The target is a bacterial DUF4406 domain-containing protein.

Target sequence: MRVLDKLVYICHQYGGEDENKKRVTNLVKNLVQAYPNYCFLSPIHATGFFYHDISYERGMEHCLTLLDLCDEMWLFGNKSMSKGCMIEKDYCERYKIPVVDRGEYIE

Starting minibinder sequence: MTKEEKEREIKIFIRAFELLEILEKKFDFDEEQLKELAKFVIEELMEFAEENGGEIDKYDFDEEEIKRIKKKFLEFLER

Structure prediction before any mutation:
């Protein structure tokens, strides 16, 4: 049973960089105002603090585990997608998790 | 799909991510090629796993296999 209507996975490049984390922080602050009935899950904030402590493969295991819990994935890309985002998008396509392409995000 | 089948496919996505990293490091693909390569690699590993009873841990990313995948991918793009 869920209190809010949807759990939305935020697909955004990270690469262990604080600037990407800051961008997603600001993005999600705007999203919670715009979509008061949705819950947003940021894998960057959920797993980023141990990004350098485990292998990239282990990090992807965490992200896909979180993605499996979500109703849909919102893709926030600039001109270039990370390899992690590419794999996550293909994962969604195979398991029929809706992907919403949000294009360039707004700060 | 069974829980076990899902778990095997998840391992394939993890191995595909690893293979995609290797290919990007060795070769000069642009972003559109990398998007297509990700799909291509996933399909190759699905086929390998099917031929080997669902086991993907046995897939070896040695130099010969990396060259084979690149060649096969570039031929796929020419279609």
């Amino acid at each position: 049973m869920r209190v809010l209507d949807k759990l939305v996975y935020i697909c955004h490049q990270y690469g262990g960089e604080d600037e990407n984390k800051k961008r997603v922080t600001n993005l999600v602050k705007n999203l919670v105002q715009a979509y008061p009935n949705y819950c947003f899950l940021s894998p960057i904030h959920a797993t980023g603090f141990f990004y350098h402590d485990i292998s990239y493969e282990r990090g992807m295991e965490h992200c896909l585990t979180l993605l499996d819990l979500c109703d849909e994935m919102w893709l926030f890309g600039n001109k270039s997608m990370s390899k992690g985002c590419m794999i996550e998008k293909d994962y969604c396509e195979r398991y029929k998790i809706p992907v919403v392409d949000r294009g360039e995000y707004i700060e | 799909m069974t829980k076990e089948e899902k778990e095997r496919e998840i391992k394939i996505f993890i191995r595909a991510f690893e293979l995609l990293e290797i290919l990007e490091k060795k070769f000069d693909f642009d972003e559109e090629q990398l998007k297509e390569l990700a799909k291509f690699v996933i399909e190759e590993l699905m086929e390998f796993a099917e031929e080997n009873g669902g086991e993907i841990d046995k897939y070896d990313f040695d130099e010969e296999e990396i060259k084979r995948i690149k060649k096969k991918f570039l031929e796929f793009l020419e279609r």

All structures and effects described here are computed predictions, and none has been confirmed by experiment.

The first mutant carries Leu20Met, in helix 1 of the binder, where leucine rests against the target's Lys83 and Ile87. Per the model, the replacement probably impairs recognition of the target. Methionine keeps Lys83 but loses Ile87, suggesting that branched leucine fills this spot better than a flexible, unbranched chain. The starting design remains the template, the best design so far and the basis for the next mutant.

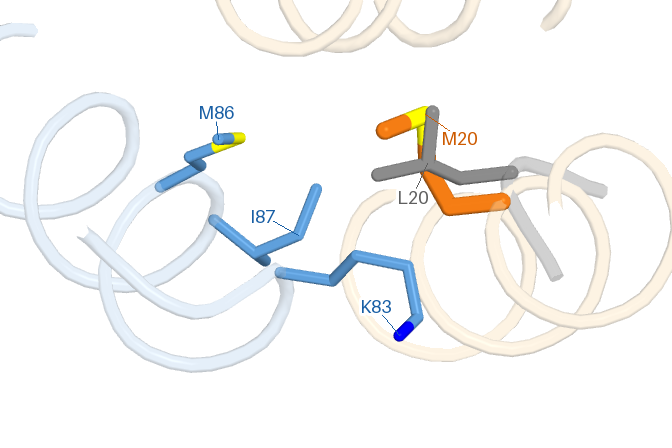
Leu20Met beside target Lys83, Met86 and Ile87, with the old side chain in gray, the new one in orange and target residues in blue. Only one of the repeated predictions is pictured each time, with dashes for its possible hydrogen bonds; the description keeps to bonds found in a majority of the models.

Phe13Tyr and Leu34Ile are introduced together. Phe13, in helix 1, lies against target Asp90, Tyr91 and Arg94, while Leu34, in helix 2, touches target Met86. The pair is predicted to be a large loss for binding and is dropped. No reliable complex emerges. The added hydroxyl may be hard to bury, or isoleucine's branch near the backbone may disturb packing, but the two effects cannot be separated.

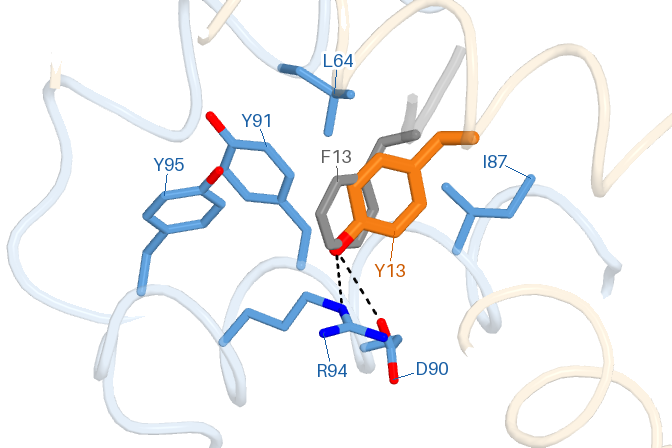
Phe13Tyr among target Leu64, Ile87, Asp90, Tyr91, Arg94 and Tyr95.

Phe17Met alters a helix 1 ring that packs against target Tyr56, Met60, Lys83, Gly84 and Ile87. With it in place, the binder roughly matches the template in predicted binding, and the template stands. Methionine holds Tyr56, Met60 and Ile87, although Lys83 and Gly84 fall out of reach and binder Leu20 leaves Ile87. Hydrophobic bulk seems to matter more here than aromaticity.

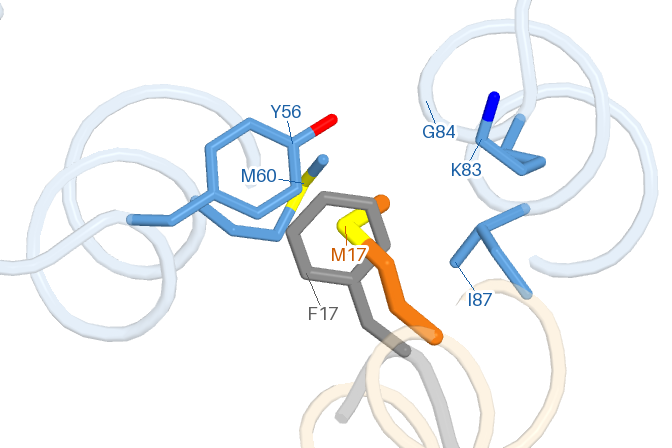
Phe17Met among target Tyr56, Met60, Lys83, Gly84 and Ile87.

Glu9Lys reverses a helix 1 charge that forms a salt bridge with target Arg94 and a hydrogen bond to target Tyr95. According to the model, it probably impairs recognition, so it is not kept. Lysine turns to the target's Asp68, Tyr91 and Tyr95, while binder Met1 and Lys6 cease to pack on Tyr95. The new pairing with Asp68, already the partner of Lys6, apparently fails to repay the loss of Arg94.

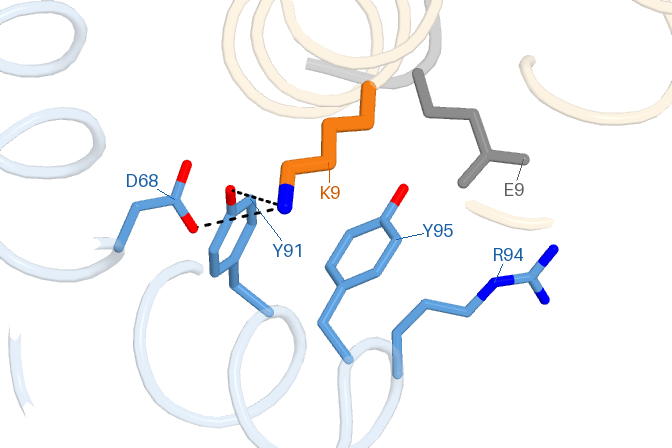
Glu9Lys near target Asp68, Tyr91, Arg94 and Tyr95.

The next mutant combines Phe13Met with Leu34Ile, changing the ring beside target Asp90, Tyr91 and Arg94 and the leucine on target Met86. The computed result is a large loss for binding, and the template is unchanged. The model cannot place the binder with confidence. Methionine may be a poor substitute for the broad ring, but Leu34Ile accompanies both Phe13 replacements and could contribute to either result.

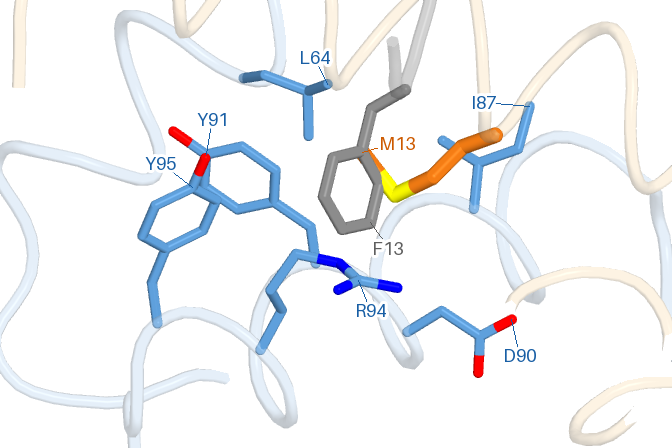
Phe13Met among target Leu64, Ile87, Asp90, Tyr91, Arg94 and Tyr95.

Glu21Lys replaces a helix 1 glutamate that packs against target Lys83 and forms a salt bridge with it. This mutant is predicted to outperform the template and takes its place. Lysine still touches Lys83, and it adds packing on target Tyr56 and a salt bridge to target Glu57. A positive charge plausibly eases the repulsion between Glu57 and binder Glu18, while binder Glu24 remains to pair with Lys83.

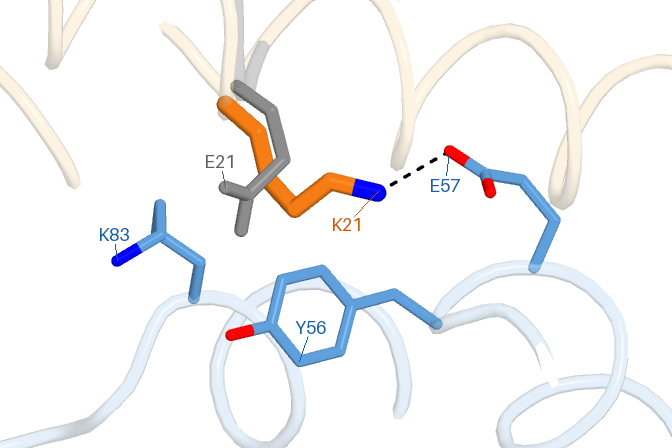
Glu21Lys near target Tyr56, Glu57 and Lys83.

Glu24Met removes that remaining helix 1 charge, which both touches and pairs with target Lys83. Per the model, it probably impairs recognition severely, and it is set aside. Methionine packs on target Lys83 and Met86, but the salt bridge is gone. In helix 2, binder Glu31 loses its hydrogen bond to the backbone of target Met81, and binder Lys35 lets go of target Met81 and Met86. The added nonpolar contact seems a poor exchange for the charge pair.

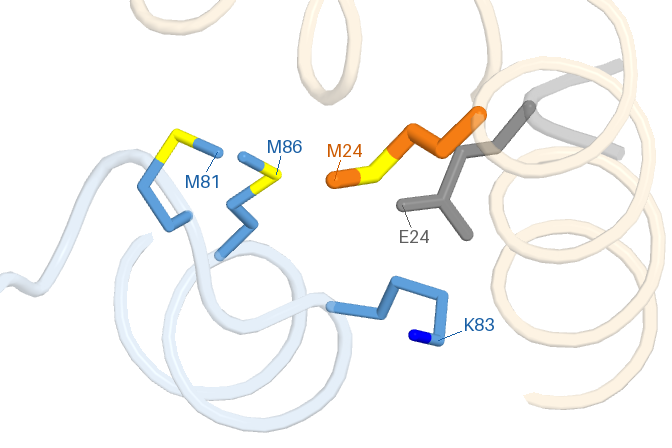
Glu24Met near target Met81, Lys83 and Met86.

Leu34Ile and Met46Phe both fall in helix 2, where leucine touches target Met86 and methionine touches target Arg94. Together they are a predicted loss for binding and are not adopted. Each new side chain keeps its partner, but binder Glu31 loses its hydrogen bond to the target's Met81 backbone. A small shift of the helix is possible, though this mutant alone cannot show which replacement is responsible.

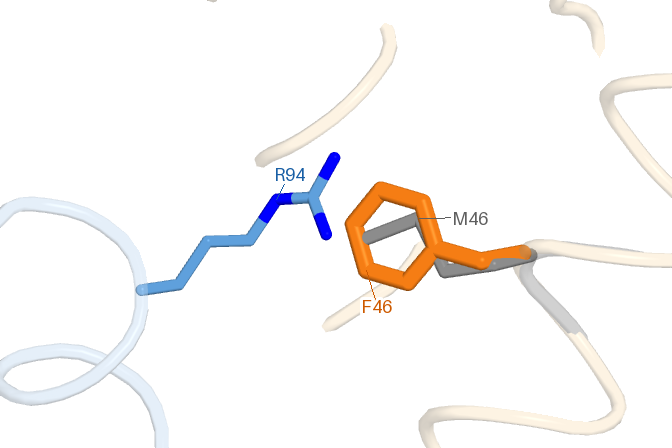
Met46Phe beside target Arg94.

Ile10Phe is paired with Lys35Asn. Ile10, in helix 1, contacts target Tyr91; Lys35, in helix 2, lies along target Met81 and Met86 and hydrogen-bonds to the backbone of target Asn78. With both in place, the binder falls far below the template in predicted binding, and neither is kept. No dependable binding arrangement is found. The ring may crowd the interface, or asparagine may be too short to do the work of lysine.

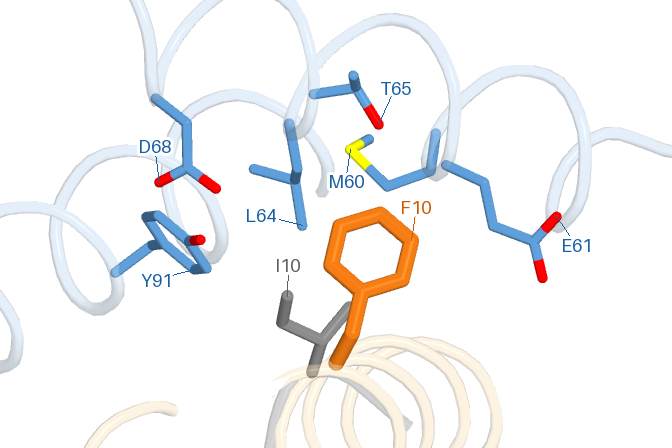
Ile10Phe among target Met60, Glu61, Leu64, Thr65, Asp68 and Tyr91.

Met46Gln puts an amide in place of the methionine that rests on target Arg94. The model indicates that it probably impairs recognition greatly, so the template stays. The position of the binder becomes uncertain. Because glutamine and methionine are similar in length, polarity is the likelier cause.

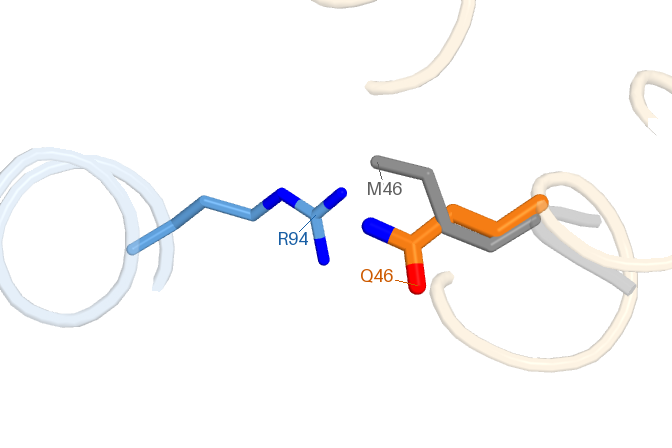
Met46Gln beside target Arg94.

Met46Phe is next made on its own, at the same contact with target Arg94. It is a predicted gain for binding, and this mutant becomes the template. Phenylalanine also packs on Arg94, where a flat, nonpolar ring may suit the aliphatic stem and guanidinium group better than methionine does. The comparison also points to Leu34Ile as the liability in the earlier mutant that combined these two replacements.

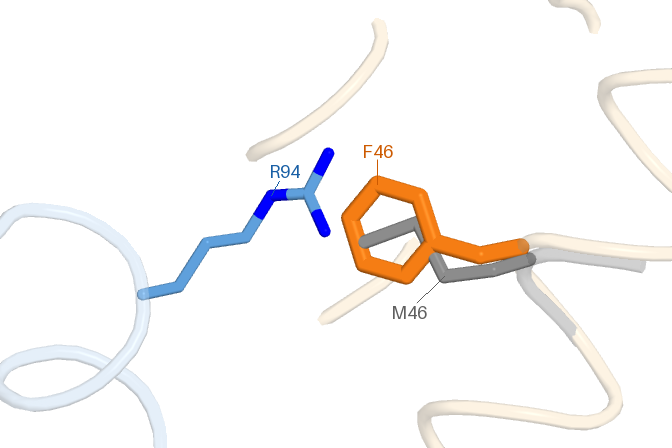
Met46Phe next to target Arg94.

Glu9Asp and Glu24Ile change two helix 1 glutamates, the first bonded to target Arg94 and Tyr95 and the second to target Lys83. The resulting binder is expected to underperform the template by a wide margin and is discarded. The model finds no trustworthy complex. Aspartate keeps the charge but shortens its reach, and isoleucine cannot form a salt bridge. The latter echoes Glu24Met, though neither replacement is isolated here.

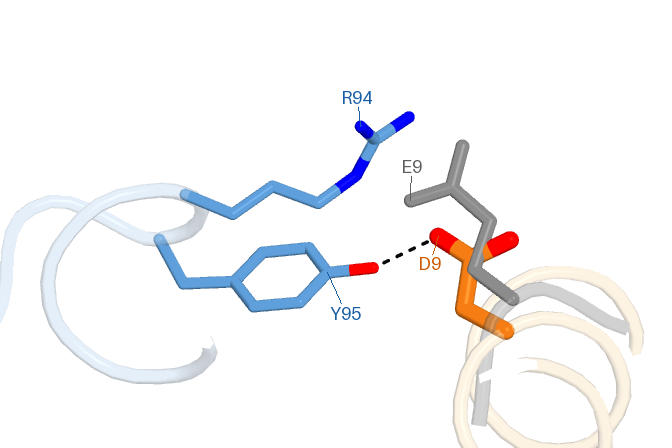
Glu9Asp near target Arg94 and Tyr95.

Phe46Ser exchanges the helix 2 ring on target Arg94 for a small hydroxyl-bearing side chain. Per the model, it probably impairs recognition severely, and phenylalanine is retained. Serine makes no lasting contact with the target; elsewhere, binder Phe13 moves from target Tyr95 toward Ile87, and binder Lys21 loses its salt bridge to target Glu57. Taken together, the replacements at position 46 suggest a need for both size and nonpolar character.

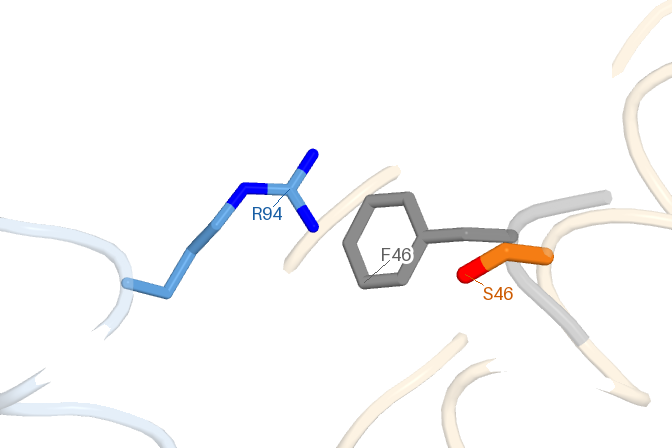
Phe46Ser beside target Arg94.

Lys6Trp replaces a helix 1 lysine that pairs with target Asp68 and leans on target Tyr95. It is computed to be a large loss for binding and is not carried forward. Tryptophan touches both residues but offers Asp68 no countercharge, and the salt bridge from binder Lys39 to target Asp90 also disappears. Charge appears to count for more than bulk at this position.

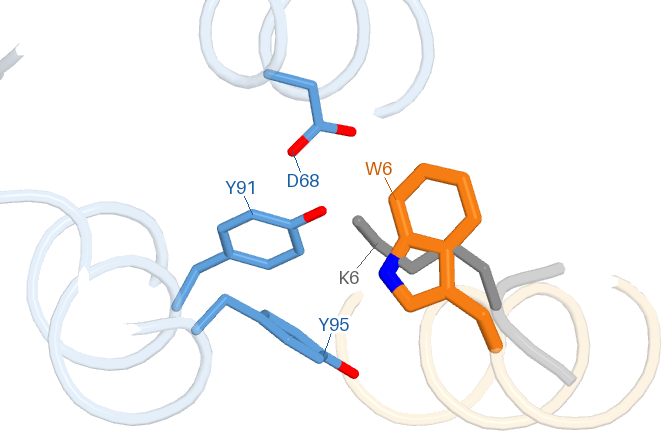
Lys6Trp near target Asp68, Tyr91 and Tyr95.

Ile14Ala arrives with Glu31Tyr. Ile14, in helix 1, packs against target Glu57, Met60 and Glu61; Glu31, in helix 2, touches target Ser80 and hydrogen-bonds to the Met81 backbone. With these replacements, the binder is predicted to outperform the template and succeeds it. Alanine keeps the same neighbors despite its size. Tyrosine hydrogen-bonds to the backbone of target Asn78, Ser80 and Met81 and packs against target Lys79, Ser80, Met81 and Met86. Binder Lys6 gains a hydrogen bond to target Tyr91, while binder Lys21 and Lys35 give up their bonds to target Glu57 and Asn78, respectively. A fuller fit to the target loop and a closer approach of helix 1 are both plausible, and neither replacement can be credited alone.

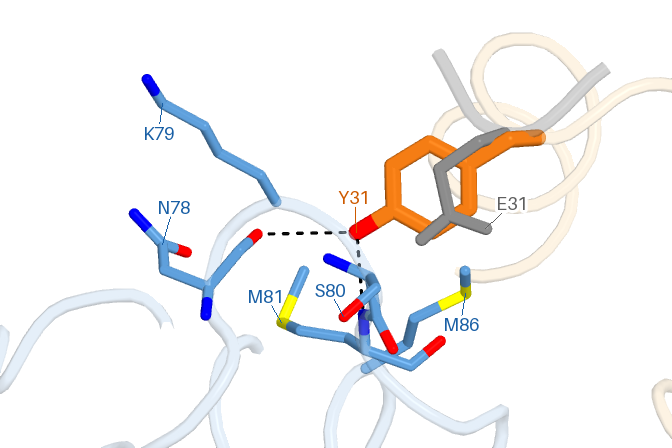
Glu31Tyr near target Asn78, Lys79, Ser80, Met81 and Met86.

Phe13Pro is combined with Lys39His. Phe13 now nestles among target Leu64, Ile87, Asp90, Tyr91, Arg94 and Tyr95, and Lys39, in helix 2, forms salt bridges with target Asp90 and Glu93. Per the model, the pair probably impairs recognition, and the template stands. Proline reaches only Leu64 and Tyr91 and may distort helix 1. Histidine, shorter than lysine and mostly uncharged, manages only a hydrogen bond to Asp90. Either change could account for the decline.

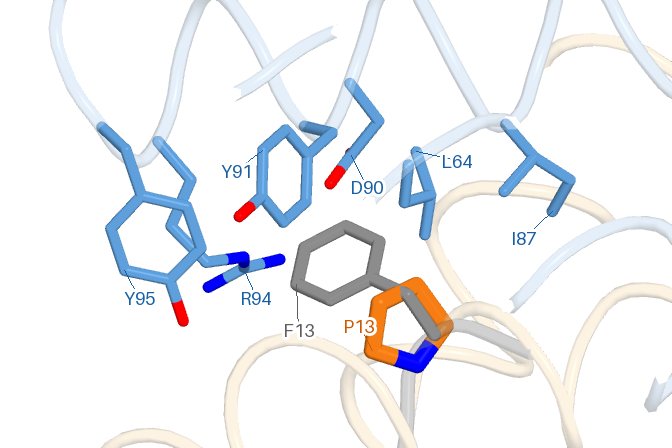
Phe13Pro among target Leu64, Ile87, Asp90, Tyr91, Arg94 and Tyr95.

The best design overall carries Ile14Ala, Glu21Lys, Glu31Tyr and Met46Phe. Its interface is modelled with confidence, and its predicted binding is far better than that of the starting design.

Final sequence: MTKEEKEREIKIFARAFELLKILEKKFDFDYEQLKELAKFVIEELFEFAEENGGEIDKYDFDEEEIKRIKKKFLEFLER

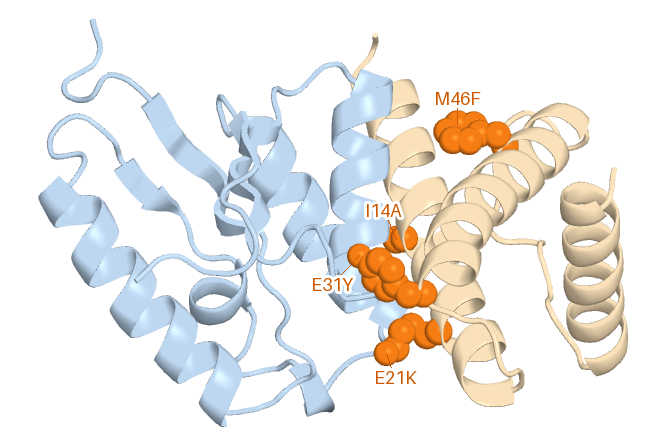
The whole final complex, with the target in pale blue, the binder in pale orange and the side chains that differ from the start as orange spheres.

Against this target, the predictions favor a nonpolar center flanked by matched charges. Binder Ile10, Phe13, Phe17 and Leu20 cover the surface around target Met60, Leu64, Ile87 and Tyr91. Position 17 tolerates methionine, whereas position 20 prefers leucine; the case for Ile10 and Phe13 rests on their contacts and on double mutants. In helix 2, leucine suits position 34 against target Met86, and position 46 calls for a large nonpolar side chain, best of those tried phenylalanine, against target Arg94. Tyr31, on the target loop from Asn78 to Met81, is favored in combination with a small Ala14.

Around this center, the predictions favor lysine at binder position 6 for target Asp68, glutamate at 9 for Arg94, glutamate at 24 for Lys83, and lysine at 21 beside Tyr56. Lys39, facing target Asp90 and Glu93, is probably worth keeping too. They argue against trading the salt bridges at 6 and 24 for hydrophobic bulk, reversing the charge at 9, placing isoleucine at 34, or making position 46 polar.